# Reading the interface of a FliS minibinder

The target is FliS from a Nitrospirota bacterium, a secretion chaperone for the flagellar protein flagellin. Its site is mostly helical, with nonpolar side chains flanked by charged ones and an adjoining loop.

Target sequence: MNNGPAKAYQVNQVSTVNGSKLILMMYDGAIRFINEAILKVGAQDVAGRGLYISKAQKIINELENSLDKKRGGQVAVNLEKAYQEMSRRLTKANISGEVSDLRVTLKMVNNLKGAWEKVINGSGSTNLSNSGSLRNEMNLSKTAANVAINA

Starting minibinder, 92 residues: DFDFFFDPLGIFRNFDYESYVKNGVDGLPADTLREVVRGLKTTINRYDIVLEIMEDEGAPEDDINEVKESKEITKKALARAEADLAEAEANQ

Predicted starting complex, target first:
């Protein structure tokens, strides 16, 4: 292993949370909060349901607001539509108090998380070429489009 | 790959935040500085969301503090970038 200044620099950068890890943590948080909301529906805890739906919605709003739609191309457009559909279902679930839209939203978030993991992990793989990275990004775009259509 | 959607210019992929806070980068154009400021503000918003998630789930205090430290470094970089942008705009 290299022990020079470049190694020390990389160690300092690794100790901070990078952008791709932040995105995955936000997805995990949304999944957790939607699951909590589902539990609150079953417990007939209206206030708790509203709290956790609001927490999930805040995460989805930030994911949508942080997209670079100018430079992100069709993938960013499809992600925006997917996040908008998730927001619509979360709002509907909060009005109805029923789990069905929460369960659909949970599946949508899990599907997008899986596609993101391939993009992020593929970027770190020494065995993936540029064409492999493009394939993962195309899969993310298709997954986002499918989530948006499921409305 | 991540940078394609959230940091397409790659500004933050290998960004040395601590060096930037201390030293800056001479001669950055105002347009580049505007993108740096936008990206830093976005990163801070994400740290705030992640901290809320971690605190709600009872994450270990050491992990929470690490994210708080990352947020503080990013805030210092933002303050530097905003000062540099103001100077660049004043010179044009």
């Amino acid at each position: 292993m290299n022990n020079g200044p470049a190694k020390a620099y990389q160690v300092n950068q690794v100790s901070t949370v990078n952008g791709s890890k932040l995105i995955l943590m936000m997805y995990d948080g949304a999944i957790r909060f939607i699951n909590e909301a589902i539990l609150k529906v079953g417990a007939q805890d209206v206030a708790g349901r509203g709290l956790y739906i609001s927490k999930a919605q805040k995460i989805i709003n930030e994911l949508e607001n942080s997209l670079d739609k100018k430079r992100g191309g069709q993938v960013a457009v499809n992600l925006e539509k997917a996040y908008q559909e998730m927001s619509r279902r979360l709002t509907k679930a909060n009005i109805s108090g029923e789990v069905s839209d929460l369960r659909v939203t949970l599946k949508m978030v899990n599907n997008l998380k899986g596609a993101w993991e391939k993009v992020i992990n593929g970027s770190g793989s020494t065995n993936l070429s540029n064409s492999g990275s493009l394939r993962n990004e195309m899969n993310l775009s298709k997954t986002a489009a499918n989530v948006a259509i499921n409305a | 790959d991540f940078d394609f959607f959230f940091d397409p210019l790659g500004i933050f992929r290998n960004f040395d935040y601590e060096s930037y806070v201390k030293n800056g980068v001479d001669g950055l154009p105002a347009d580049t500085l505007r993108e740096v400021v936008r990206g830093l503000k976005t990163t801070i918003n994400r740290y705030d969301i992640v901290l809320e998630i971690m605190e709600d789930e009872g994450a270990p205090e050491d992990d929470i503090n690490e994210v708080k430290e990352s947020k503080e470094i990013t805030k210092k970089a933002l303050a530097r970038a905003e000062a540099d942008l103001a100077e660049a705009e004043a010179n044009q």

All structures and outcomes here are computed, and none has been measured. Each design is made from, and compared with, the best one so far, called the template. Substitutions are always in the binder.

## 1. What does D1S+D56P do?

Prediction: The design ranks far worse.

Binder Asp56, in helix 3, forms salt bridges with target Arg32 and Lys55 and rests against Phe33. Proline keeps none of these contacts and may also distort the helix. At the binder's tip, Ser1 loses Asp1's contact with target Ser123, and the pose shifts.

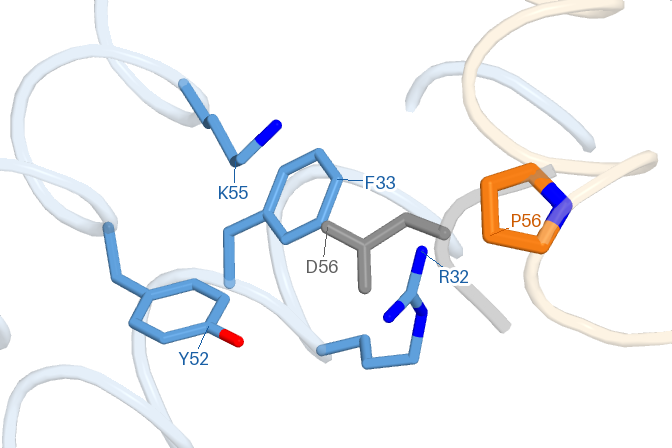
D56P near target Arg32, Phe33 and Lys55, with the old side chain gray, the new one orange and target residues blue. Throughout, dashed lines are the polar contacts of just the one model drawn; the description keeps to bonds found in a majority of the models.

## 2. How does F2Y+D56E fare?

Prediction: Predicted affinity is much lower.

The binder adopts a different pose. Its Phe2, in helix 1, lies against target Gly19, Ser20, Ile23 and Trp116, whereas Tyr2 meets Thr16. Binder Glu56 still pairs with target Lys55 and adds a hydrogen bond to Tyr52, but loses Arg32. Keeping a charge does not guarantee keeping its partners.

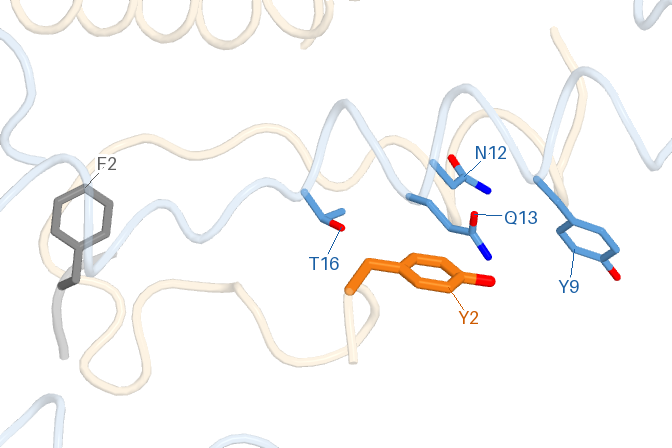
F2Y near target Gln13 and Thr16, with the old binder laid onto the new pose.

## 3. What follows from F6D+I49A?

Prediction: The pair is predicted to destabilize the complex.

Binder Phe6, in helix 1, nestles among target Ile23, Ser66, Leu67 and Trp116, while aspartate finds no lasting partner. In helix 3, binder Ile49 reaches target Met26, Lys58 and Glu62, but alanine only grazes Met26. Both substitutions probably give up buried nonpolar surface.

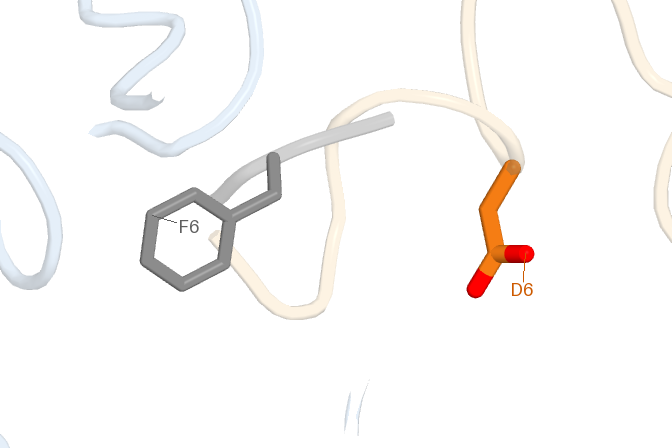
F6D, with the old binder laid onto the new pose and no target residue near enough to draw.

## 4. How does F4N+R46L compare?

Prediction: It ranks worse than the template.

Binder Arg46, in helix 3, touches target Ile23 and Met26 and hydrogen-bonds to Ser66. Leucine contacts target Met26 and Glu62 but cannot make that bond, a plausible cost. Binder Asn4 also loses Phe4's contact with target Gly72 as the pose shifts, so the blame may be shared.

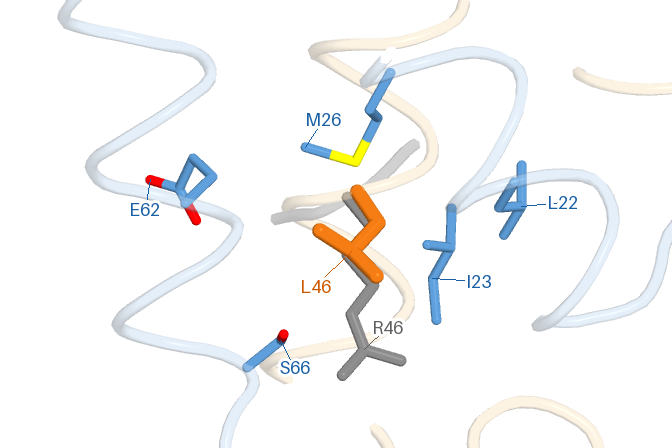
R46L beside target Ile23, Met26, Glu62 and Ser66.

## 5. What is the effect of E52D+E66K?

Prediction: Together they are predicted to be harmful.

Binder Glu52, in helix 3, bridges target Lys55 and Lys58, while the shorter aspartate reaches only Lys55. Binder position 66, in helix 4, has no stable contact before or after, so the contacts say little about its charge reversal.

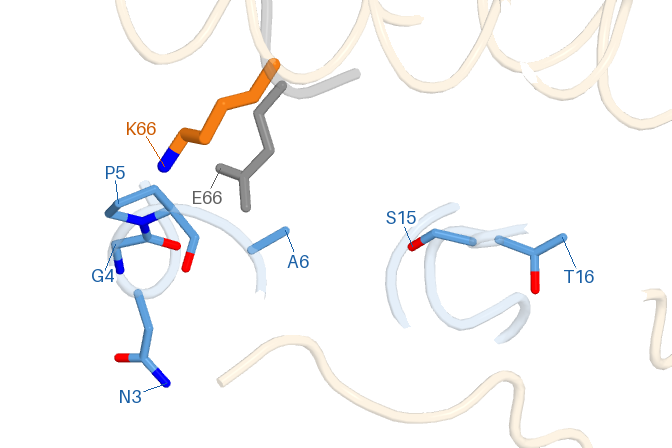
E66K with target Asn3, Ser15 and Thr16 nearby.

## 6. Where does F15L+E66L rank?

Prediction: It ranks about the same, and the template stays.

Binder Leu66 gains a nonpolar contact with target Val17, while Leu15, in a binder loop, loses Phe15's faint touch on target Tyr9. The pose shifts and sheds other contacts, so gains and losses may cancel.

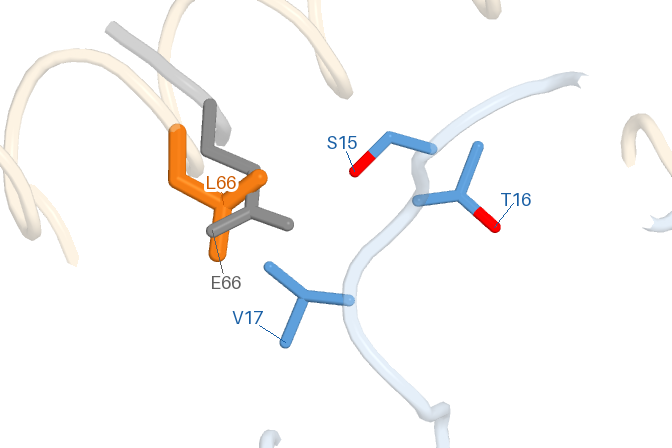
E66L beside target Ser15, Thr16 and Val17.

## 7. What happens with I53L+E66L?

Prediction: This design has lower predicted affinity.

Binder Ile53, in helix 3, fits against target Gly29, Phe33 and Ile59, and leucine misses Ile59. Binder Leu66 again meets target Val17. Because E66L also appears in the neutral design 6, the altered branching at position 53 is the likelier cause, though it is not tested alone.

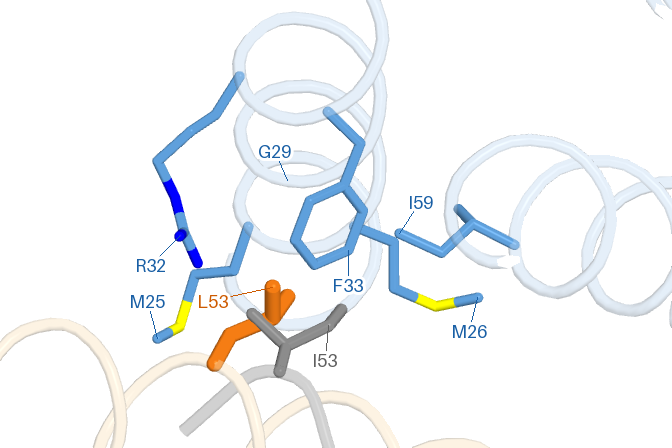
I53L among target Gly29, Phe33 and Ile59.

## 8. What does F4K+F15W do?

Prediction: The pair is predicted to be harmless but offers no gain, and is not kept.

Binder Lys4 trades the contact with target Gly72 for a salt bridge to Glu137. Binder Trp15 only brushes target Tyr9 and Gln13. The new bridge may add little because water competes for its charges.

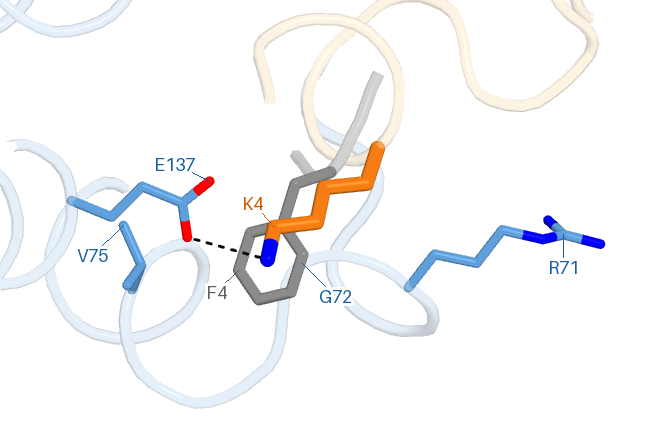
F4K near target Arg71, Gly72, Val75 and Glu137.

## 9. How does F4M+E35N fare?

Prediction: It ranks better and becomes the template.

The substituted residues' contacts do not explain this: binder Met4 loses target Gly72, and Asn35, in helix 3, gives up Glu35's salt bridge to target Arg71. The benefit may come from the shifted pose. Binder helix 1 loses contacts, but in the following loop Pro8 gains a backbone hydrogen bond with target Asp68 and touches Gly72, while binder Leu9 meets target Val75.

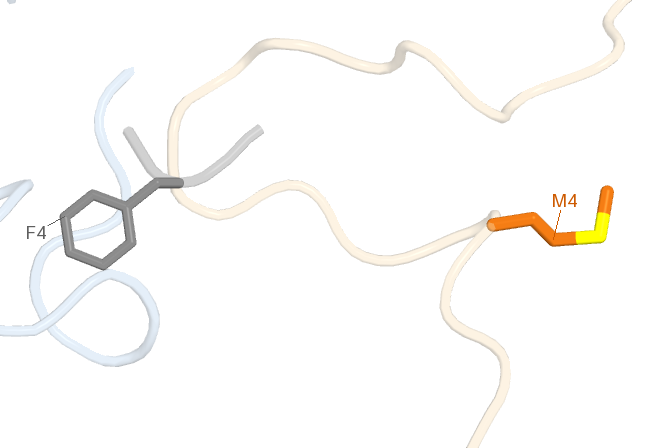
F4M, with the old binder laid onto the new pose and no target residue near enough to draw.

## 10. What follows from V25I+T43A?

Prediction: Against the new template, the design ranks worse.

Binder loop position 25 has no lasting target contact either way. In helix 3, binder Ala43 loses Thr43's light touch on target Leu22. These small differences explain little, but the pose moves and the newly gained contacts of binder Pro8 and Leu9 disappear.

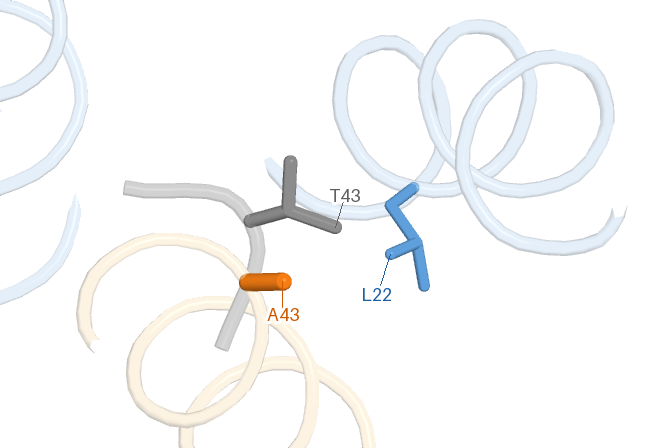
T43A beside target Leu22.

## 11. What is the effect of D56L+E57Y?

Prediction: It is predicted to destabilize the complex greatly.

Binder Asp56 and Glu57 both pair with target Arg32, and Asp56 also with target Lys55. The replacements still lie against this patch, and binder Tyr57 hydrogen-bonds to target Arg32, but those salt bridges are gone. Neutral bulk appears to be a poor substitute for negative charge here.

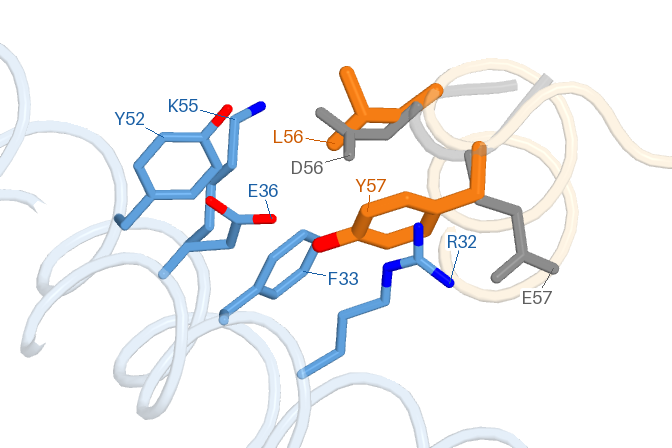
D56L+E57Y facing target Arg32, Phe33 and Lys55.

## 12. How does R13Y+V50I compare?

Prediction: Predicted affinity is far lower.

In a binder loop, Tyr13 replaces Arg13's glancing contacts with a hydrogen bond to the backbone of target Ser20. In helix 3, binder Val50 touches target Leu22 and Met25, but isoleucine keeps only Met25. Either side chain could drive the accompanying pose shift, which restores contacts at binder Phe2 but costs those gained by Pro8 and Leu9.

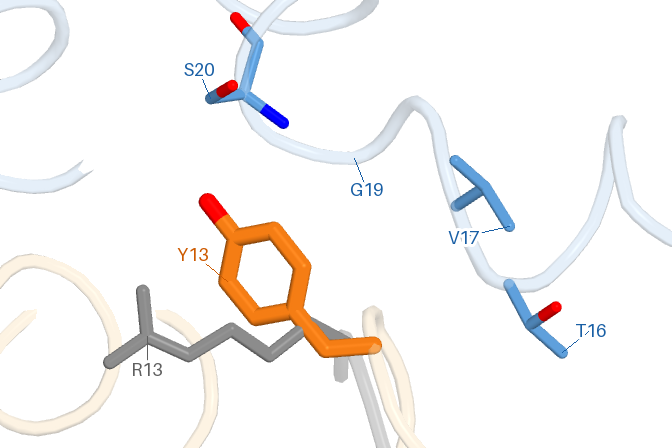
R13Y near target Gly19 and Ser20, with the old binder laid onto the new pose.

## 13. What happens with F2N+R46H?

Prediction: The pair is predicted to be helpful, and both substitutions enter the template.

Binder His46 keeps the hydrogen bond to target Ser66 and the contacts with Leu22 and Met26, exchanging Ile23 for Glu62. Unlike leucine, histidine can both pack and hydrogen-bond, which may suit this spot. Binder position 2 has no persistent contact before or after, though its contribution cannot be separated. Binder Arg38 trades its salt bridge with target Asp68 for hydrogen bonds to the backbone of target Ser66 and Leu67.

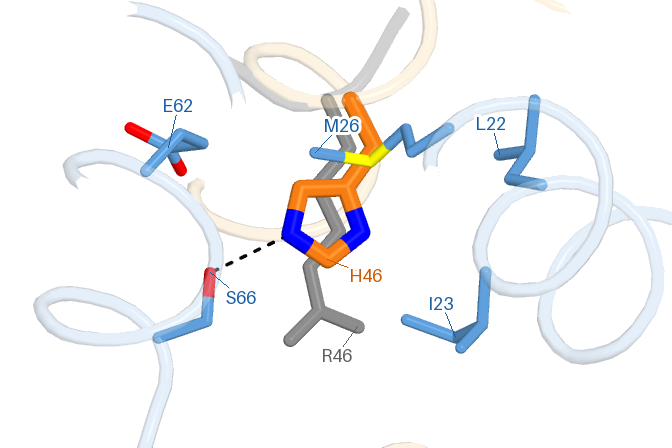
R46H among target Leu22, Met26, Glu62 and Ser66.

## 14. Where does I53N+D56I rank?

Prediction: It ranks worse than the updated template.

Binder Asn53 keeps target Phe33 but loses Gly29, Ile59 and a backbone hydrogen bond to Arg32. Binder Ile56 touches target Phe33 and Lys55 without forming salt bridges. Polarity seems misplaced at both positions.

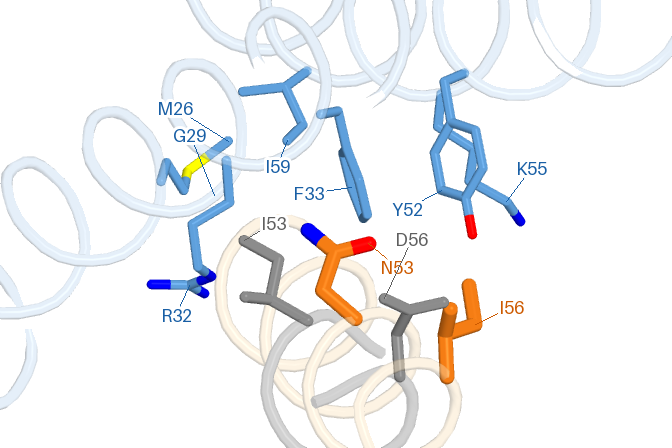
I53N+D56I near target Arg32, Phe33, Lys55 and Ile59.

## 15. What does D3Y+L9M do?

Prediction: Predicted affinity is about unchanged, so the template stays.

Binder Leu9 touches target Trp116, and methionine extends this to Leu63, Leu67 and Tyr83. Binder position 3, in helix 1, remains without a steady partner. The wider contact brings no evident gain, perhaps because ordering a flexible side chain has a cost.

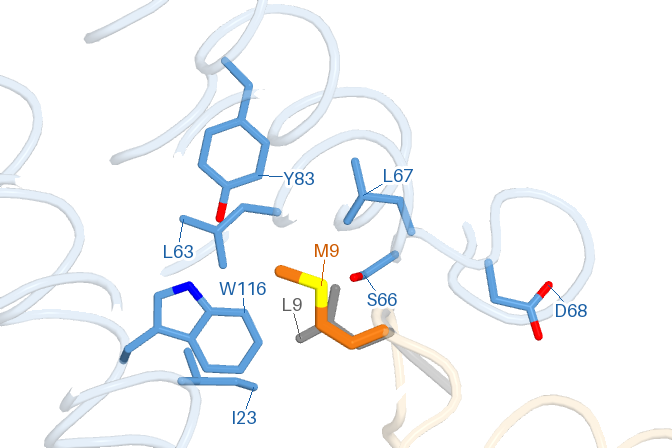
L9M among target Leu63, Leu67, Tyr83 and Trp116.

## What the predictions favor

The best overall is design 13, which carries F2N+F4M+E35N+R46H. It ranks better than the start, and its interface is confidently predicted.

Final sequence: DNDMFFDPLGIFRNFDYESYVKNGVDGLPADTLRNVVRGLKTTINHYDIVLEIMEDEGAPEDDINEVKESKEITKKALARAEADLAEAEANQ

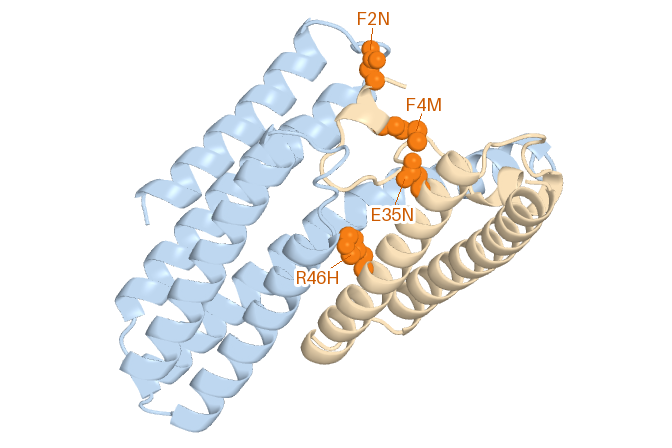
The final complex, with the target pale blue, the binder pale orange and side chains that differ from the start as orange spheres.

The predictions favor an interface carried by binder helix 3. Its nonpolar Ile49, Val50 and Ile53 cover target Leu22, Met25, Met26, Phe33 and Ile59. Its acidic Glu52, Asp56 and Glu57 meet target Lys58, Lys55 and Arg32. Binder position 46 appears to need a side chain that both packs and hydrogen-bonds to target Ser66. The binder loop holding Pro8, Leu9 and Ile11 adds nonpolar contact with target Gly72, Trp116 and Ile23.

Because substitutions come in pairs, advice on single positions remains an inference. The predictions argue most consistently against replacing binder Asp56, since every replacement loses the bridge to target Arg32 and belongs to a lower-ranking design. They also disfavor shortening binder Glu52 or Ile49, reshaping Val50 or Ile53, and making position 53 polar.